# Antibody variants against selenocysteine synthase

The target was selenocysteine synthase from Enterococcus hirae, possibly a single domain of it: MLSDKIENCLNRAQILAEKLKKIEQLEVSIEKDYSTVGGGTYPESLLPTYAVTVKSKQCHAEELQRRLRKGIVPVISRVKNERNYLDMRTIFEEELHQVFVSLEKIFCEEIT

The starting antibody Fv, numbered sequentially along each chain: VH: QVQLVQSGAEVKKPGASVKVSCKASGYTFFVAFTHWVRQAPGQGLEWMGRIRMYDGEIKYAPRLQDRVTMTRDTSTSTVYMELSSLRSEDTAVYYCARYVKYRFQPNIVEDYWGQGTTVTVSS VL: DVVMTQSPLSLPVTLGQPASISCKSSQSLLNSKGNNLLNWFQQRPGQSPRRLIYKASKRMSGVPDRFSGSGSGTDFTLKISRVEAEDVGVYYCMQSYSSVHTFGQGTRLEIK

The two are predicted to dock like this:
Amino acid sequence: MLSDKIENCLNRAQILAEKLKKIEQLEVSIEKDYSTVGGGTYPESLLPTYAVTVKSKQCHAEELQRRLRKGIVPVISRVKNERNYLDMRTIFEEELHQVFVSLEKIFCEEIT
Amino acid sequence: QVQLVQSGAEVKKPGASVKVSCKASGYTFFVAFTHWVRQAPGQGLEWMGRIRMYDGEIKYAPRLQDRVTMTRDTSTSTVYMELSSLRSEDTAVYYCARYVKYRFQPNIVEDYWGQGTTVTVSS
Amino acid sequence: DVVMTQSPLSLPVTLGQPASISCKSSQSLLNSKGNNLLNWFQQRPGQSPRRLIYKASKRMSGVPDRFSGSGSGTDFTLKISRVEAEDVGVYYCMQSYSSVHTFGQGTRLEIK
């Protein structure tokens, strides 16, 4: 995480954003952002990152954040500007499919 | 537009195996199960089992569990059903299906069925 | 296995008249959330099946409102208020209460 190049964060962001665009209910973008280092210790260090950001007309960002945290595989997001920010410095390539599934689960379900 | 496209018809001898494929064109719905249902000539529907795309969670019909194997290939959005030790009563049309409800759009409830694959088991 | 029993097995109906199909299960299909996990399928001649009704009474998208489902527990009914020519086919109930799904025997609907 700390030693990851920002170019790798962008590459993962591009892969995840393409997956998430398949979810019709989501507006998806990529933005530059900063990660905090030291787990909330003061003073905090900020590292450049890329975030995949999502917005849904059907589900407010705070509710989407709660649903992402409560899933079988929790997904952590930051909420700002009415969007959920997925920090690519903390989300690795092998996890991208699972993040996509976690978001798909919020908007789609099996008929039982 | 999502479609489930199945492999072509098969003719097999008793004791052989058959493997039927079901490929999603377009979006896969990784959280959904793919169900397999068969129908012998002139008969009703028989549920064979299901498999989920993202983790491969499986349930088989107890009557078939010793002979049926379901697998998936997430990279090609394809599910396979293999039935071994074929008997004449396995002659049927085999269907795959997926069902989806959109959580925040309650009037959008869709099901998707493959076109069916005819398997004929004859000596 | 949950046994699903349909009646009648053959149902000739005059065009424009109502039709009613009964389905009984060997055990209650009512789950802890108050949903009856009973489904109705239609299979037109030469076609793949399609689901008409889920959760006993909820119509799938694009299913005409002349189709309605009712019932609870072990006794369920599919009604067609005015039979049309395209309604010819076989109708199946199916329980999804158990992870092992089972169909009824089917009811063949024909126009007299």

All structures and binding outcomes described here were computed predictions, and none was measured in an experiment.

## The heavy-chain CDR3 and CDR1 loops

The starting design served as the template, meaning the best design so far. The first candidate changed heavy-chain arginine 103 to lysine and glutamine 105 to arginine. Predicted affinity stayed about the same, and the template was kept. Heavy-chain Arg103 had formed a salt bridge with target Glu109 and hydrogen bonds to the backbone of target Lys105 and Ile106, while lying near the like charge of target Arg67. Lysine lost the salt bridge and the Ile106 bond but also avoided Arg67, so these effects may have cancelled. Either residue at heavy-chain position 105 only grazed target Gln58.

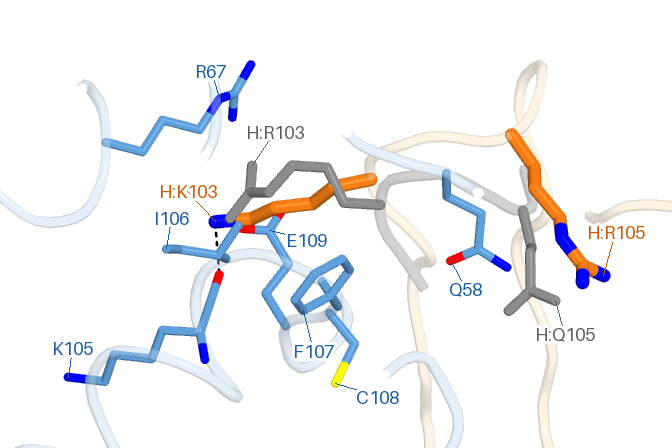
Heavy-chain arginine 103 to lysine and glutamine 105 to arginine, with old side chains gray, new ones orange, and target residues including Gln58, Arg67 and Glu109 blue. Here and below, any dashes link polar atoms that lie close in one sampled model; the text counts only contacts that most of the models share.

Changing heavy-chain tyrosine 102 to valine was predicted to be harmless, though no improvement. The tyrosine had rested against target Gln25 and Cys108, whereas valine made only glancing contact with target Gln25 and Phe107. The ring apparently contributed little.

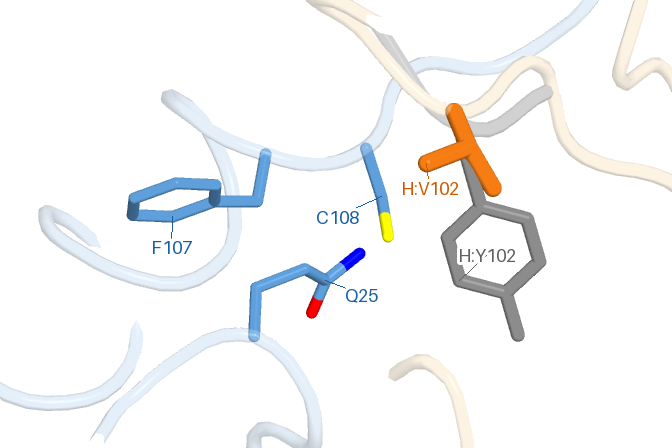
Heavy-chain tyrosine 102 to valine, beside target Gln25, Phe107 and Cys108.

The next candidate combined heavy-chain phenylalanine 30 to tyrosine with light-chain serine 96 to threonine. Predicted affinity held steady, and neither replacement was retained. Both rings lay against target His97 and Phe100, with the same backbone hydrogen bond to target Glu104, so the added hydroxyl found no evident use. The light-chain position remained at the fringe of target Thr112.

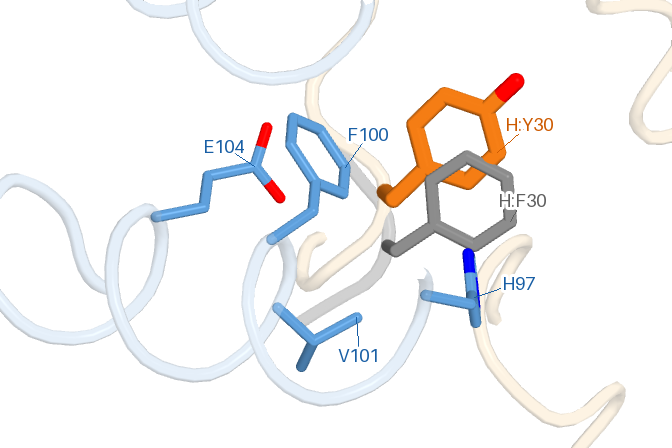
Heavy-chain phenylalanine 30 to tyrosine, with target His97, Phe100 and Glu104.

Heavy-chain phenylalanine 104 to asparagine was expected to reduce affinity and was set aside. In the template, this CDR3 ring nestled among target Gln58, Cys59, Arg67, Ile106 and Phe107. The candidate could not be placed reliably on the target, so its contacts were unknown. A small polar amide was probably a poor substitute for a broad hydrophobic ring.

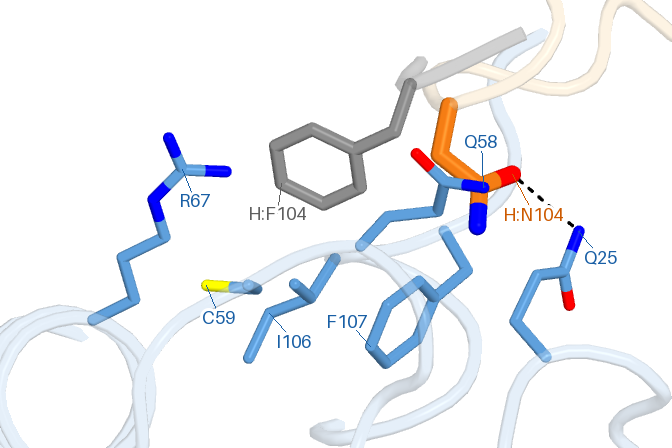
Heavy-chain phenylalanine 104 to asparagine, with target Gln58, Cys59, Arg67, Ile106 and Phe107.

In CDR1, heavy-chain tyrosine 27 to isoleucine left predicted affinity essentially unchanged, and the template stood. Tyrosine had touched target Lys22 and Glu104 and hydrogen-bonded to the latter, while isoleucine leaned on target Glu24. Heavy-chain Phe29 gained a backbone hydrogen bond to target Glu104, and heavy-chain Val100 lost contact with target Cys108. Gains and losses seemed to balance.

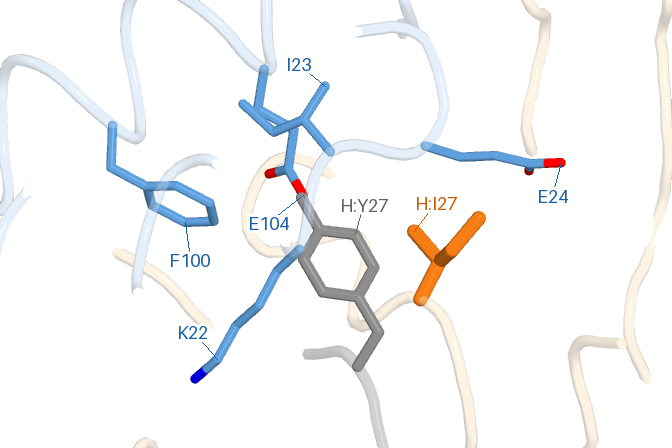
Heavy-chain tyrosine 27 to isoleucine, near target Lys22, Glu24 and Glu104.

## Around the target's C-terminal helix and strand

One candidate paired heavy-chain tyrosine 54 to glutamine, in CDR2, with heavy-chain arginine 103 to leucine. Predicted affinity fell, and the pair was dropped. The tyrosine had covered Val101 and Lys105 on the target helix and hydrogen-bonded to that lysine. Glutamine offered less packing surface, and leucine could not supply arginine's salt bridge or side-chain hydrogen bonds. Either loss might have mattered, but the modelled complex was too uncertain to show new contacts.

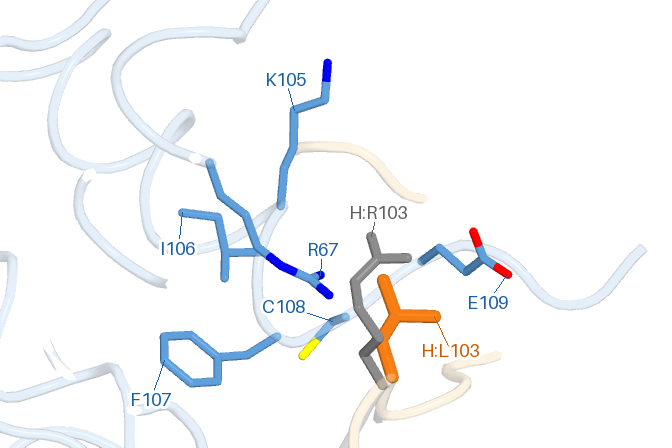
Heavy-chain arginine 103 to leucine, with target Arg67 and Lys105 through Glu109.

Heavy-chain phenylalanine 33 to methionine, together with light-chain tyrosine 54 to phenylalanine, was predicted to be neutral and was not adopted. Methionine still lay against target Glu110, but the hydrogen bonds to that glutamate from the position 33 backbone and from heavy-chain His35 disappeared. The light-chain framework residue no longer held steady contact with target Ile111. Heavy-chain Gln105 did gain contact with target Gln58, yet the contacts did not readily explain why the losses cost so little.

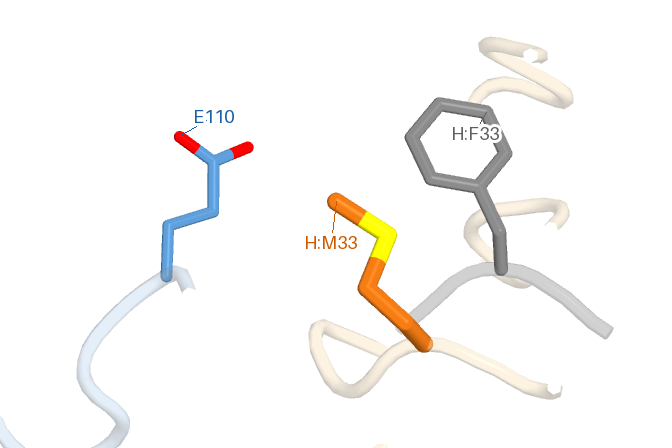
Heavy-chain phenylalanine 33 to methionine, next to target Glu110.

With heavy-chain phenylalanine 104 to lysine and light-chain leucine 37 to aspartate, predicted affinity fell sharply. The template remained, and the candidate yielded no dependable binding geometry. Lysine removed the aromatic ring and would have brought a positive charge toward target Arg67. The light-chain leucine had only brushed target Thr112, which made the heavy-chain replacement the likelier cause, although the two were not separated.

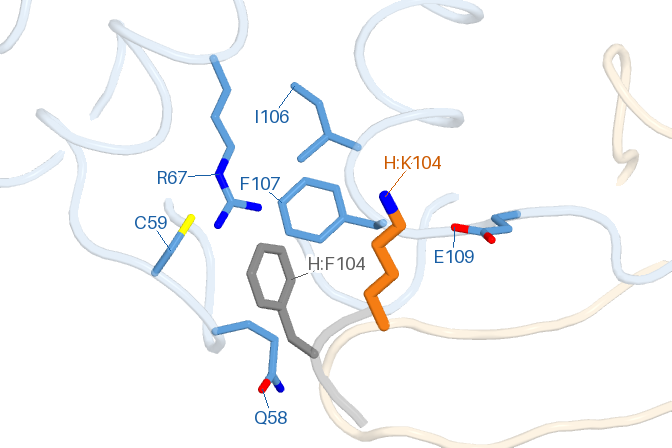
Heavy-chain phenylalanine 104 to lysine, among target Gln58, Cys59, Arg67, Ile106 and Phe107.

Combining heavy-chain tyrosine 54 to tryptophan with heavy-chain phenylalanine 104 to glutamine was predicted to be very harmful, and both were discarded. Again the antibody's placement was uncertain. Glutamine, like asparagine, probably failed to replace the ring against target Ile106 and Phe107. The bulkier tryptophan may also have fitted poorly beside target Val101 and Lys105, but its share was unknown.

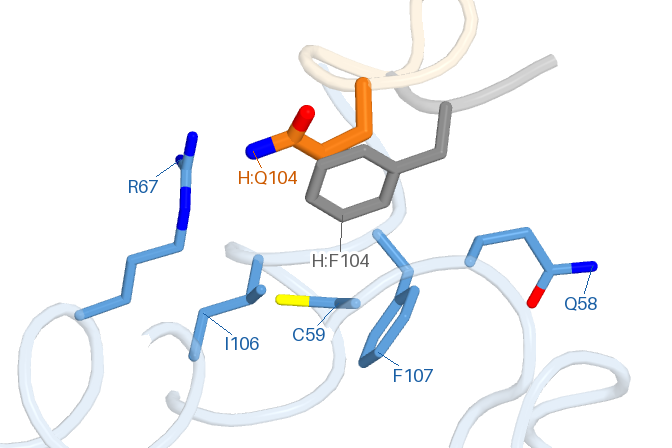
Heavy-chain phenylalanine 104 to glutamine, overlaid on the template's pose, with target Gln58, Cys59, Arg67, Ile106 and Phe107.

Another candidate changed heavy-chain valine 31 to arginine and tyrosine 102 to phenylalanine. It was expected to reduce affinity greatly and was not kept. The valine had sat against target Glu104, Lys105 and Cys108, where a long cationic side chain might have been crowded or repelled by the lysine. Since heavy-chain position 102 had tolerated a more drastic change, suspicion fell on the arginine, though no trustworthy structure confirmed this.

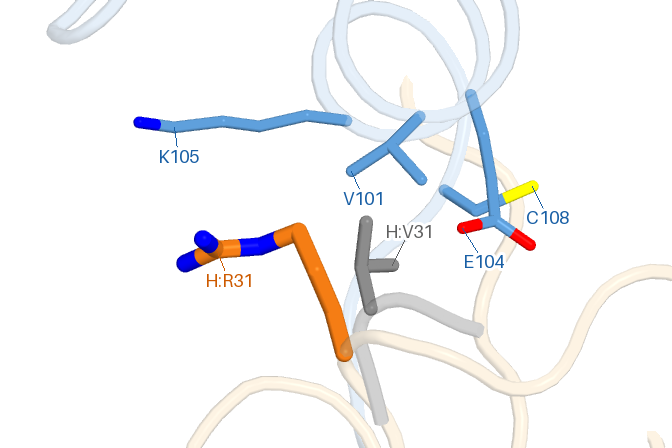
Heavy-chain valine 31 to arginine, with target Val101, Glu104, Lys105 and Cys108.

## Loops facing target Glu24, Gln25 and Phe107

Predicted affinity fell when heavy-chain tyrosine 102 to leucine was combined with heavy-chain arginine 103 to tryptophan, so the template stayed. The new contacts could not be modelled with confidence. Tryptophan had no charge to pair with target Glu109 and was unlikely to reproduce arginine's hydrogen bonds, whereas leucine replaced a seemingly dispensable ring. This candidate alone could not divide the blame.

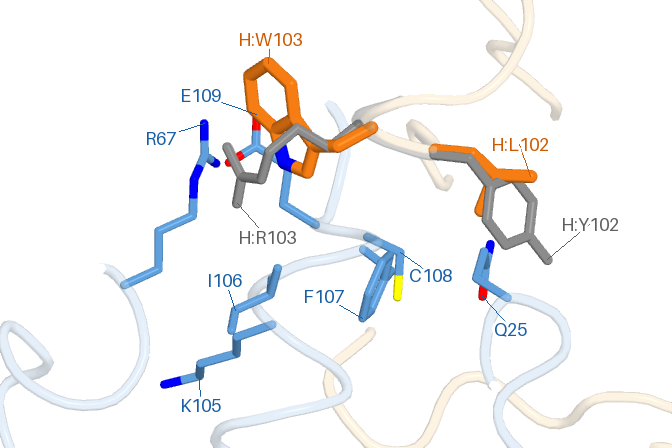
Heavy-chain tyrosine 102 to leucine and arginine 103 to tryptophan, with target Gln25, Arg67 and Lys105 through Glu109.

Heavy-chain tyrosine 102 to leucine was then paired with heavy-chain tyrosine 27 to asparagine. Predicted affinity rose, and both replacements entered the template. Asparagine rested on target Glu24, giving up tyrosine's contacts with target Lys22 and Glu104. Leucine only skimmed target Gln25, Phe107 and Cys108. These sparser contacts did not explain the gain. Removing bulky rings may have let the loops settle more comfortably, but neither replacement could be credited alone.

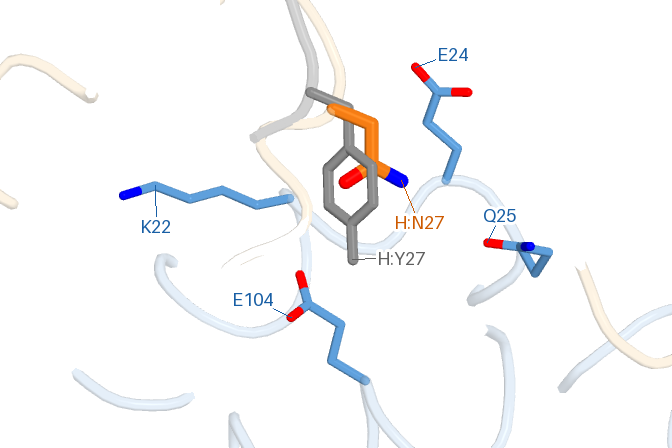
Heavy-chain tyrosine 27 to asparagine, with the old binder overlaid on the new pose, near target Lys22, Glu24, Gln25 and Glu104.

On this template, heavy-chain arginine 103 to tryptophan by itself was predicted to be harmful, and arginine stayed. Tryptophan kept the backbone pairing with target Phe107 and lay along target Phe107, Cys108 and Glu109. However, it lost the salt bridge to Glu109 and the hydrogen bonds to the backbone of target Lys105 and Ile106. Heavy-chain Lys101 also lost a salt bridge to that glutamate. Helix ends expose backbone carbonyls that suit cationic hydrogen-bond donors, which could explain why lysine had been tolerated here and tryptophan was not.

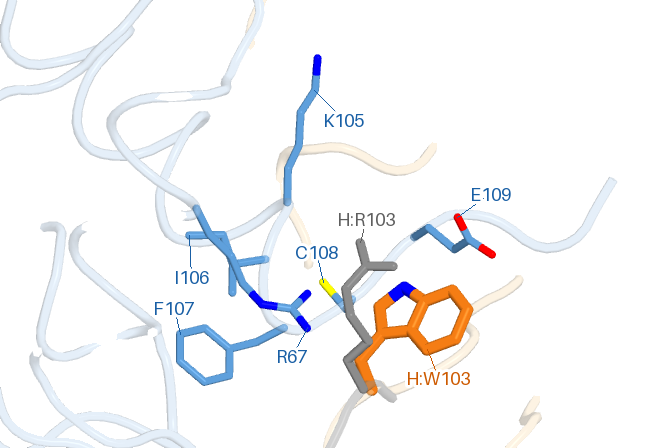
Heavy-chain arginine 103 to tryptophan, with target Arg67 and Lys105 through Glu109.

## Around target Glu110 and Gln58

Heavy-chain alanine 32 to leucine was expected to enhance affinity and was carried forward. In CDR1, alanine had scarcely reached target Glu110, while leucine stretched along target Cys108, Glu109 and Glu110. Heavy-chain Tyr99 also gained contact with target Glu110, as did heavy-chain Gln105 with target Gln58. Leucine probably filled unused space beside the strand, where even glutamates offered nonpolar methylene groups for packing.

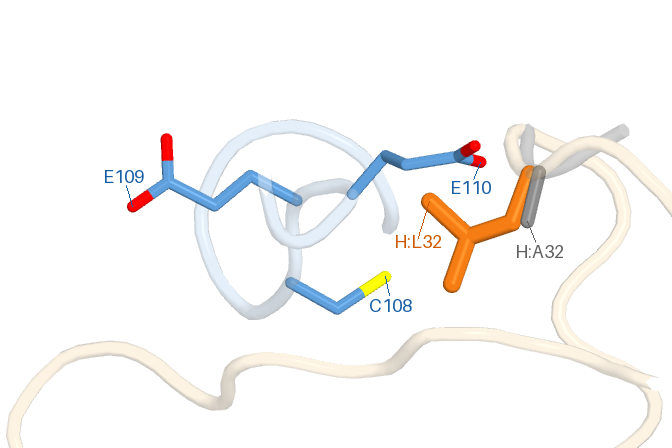
Heavy-chain alanine 32 to leucine, beside target Cys108, Glu109 and Glu110.

The next candidate changed heavy-chain asparagine 27 to glutamine and phenylalanine 33 to asparagine. Predicted affinity rose, making it the new template. Glutamine, longer by a methylene, stayed against target Glu24 and added a backbone hydrogen bond to it and a hydrogen bond to target Gln25. The asparagine at position 33 preserved the packing and backbone bond with target Glu110 and added a side-chain hydrogen bond. Both amides plausibly suited their polar surroundings, though their separate contributions were unknown.

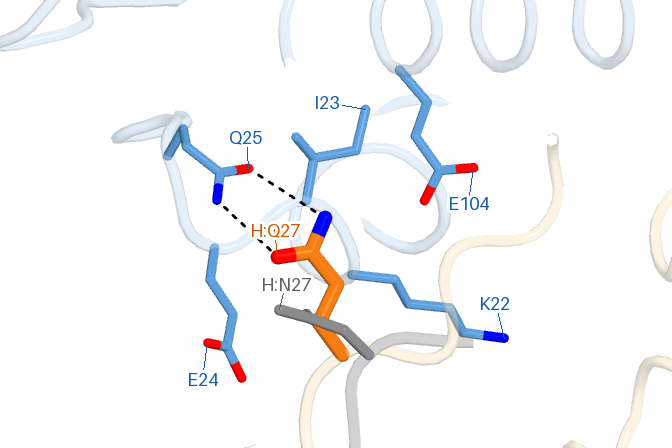
Heavy-chain asparagine 27 to glutamine, with target Lys22, Glu24 and Gln25.

Heavy-chain phenylalanine 104 to serine lowered predicted affinity and was rejected. Serine hardly reached target Gln58 and lost the ring's contacts with target Cys59, Arg67, Ile106 and Phe107. Contacts shifted elsewhere too, with heavy-chain Gln27 losing its hydrogen bonds to target Glu24 and Gln25. As with the other polar replacements at position 104, the likely cost was an unfilled packing site.

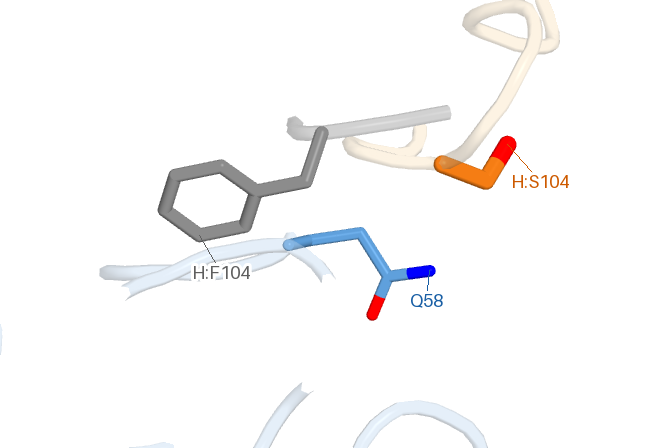
Heavy-chain phenylalanine 104 to serine, with the old binder overlaid on the new pose, beside target Gln58.

## The whole interface

The best design overall had this sequence: VH: QVQLVQSGAEVKKPGASVKVSCKASGQTFFVLNTHWVRQAPGQGLEWMGRIRMYDGEIKYAPRLQDRVTMTRDTSTSTVYMELSSLRSEDTAVYYCARYVKLRFQPNIVEDYWGQGTTVTVSS VL: DVVMTQSPLSLPVTLGQPASISCKSSQSLLNSKGNNLLNWFQQRPGQSPRRLIYKASKRMSGVPDRFSGSGSGTDFTLKISRVEAEDVGVYYCMQSYSSVHTFGQGTRLEIK

It differed from the start by heavy-chain tyrosine 27 to glutamine, alanine 32 to leucine, phenylalanine 33 to asparagine and tyrosine 102 to leucine. Its predicted affinity was far higher, and its interface was modelled with confidence.

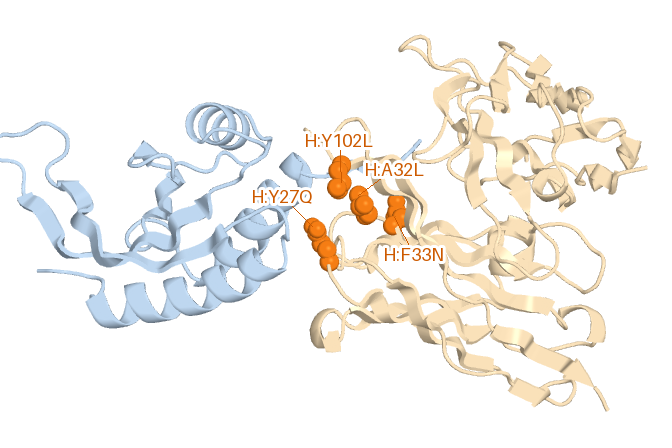
The final complex, with the target pale blue, the binder pale orange and side chains that differ from the start as orange spheres.

The predictions favored a binder that followed the target's C-terminal helix and strand, mainly with its heavy chain. In heavy-chain CDR3, they favored phenylalanine at 104, against target Cys59, Arg67, Ile106 and Phe107, and a cationic hydrogen-bond donor at 103. The backbones of heavy-chain Lys101 and Arg103 paired with target Glu109 and Phe107, while heavy-chain position 102 needed no ring.

In heavy-chain CDR1, the favored combination was a compact valine at 31, leucine at 32 along the strand, and amides at 27 and 33 facing target Gln25 and Glu110. Heavy-chain Phe30 and Tyr54 supplied aromatic packing on the helix, and light-chain Tyr54 and Met60 met target Ile111.

The predictions argued against polar or charged residues at heavy-chain position 104 and hydrophobic ones at 103. Less certainly, since these came only in pairs, they also argued against arginine at heavy-chain position 31 and against replacing heavy-chain Tyr54.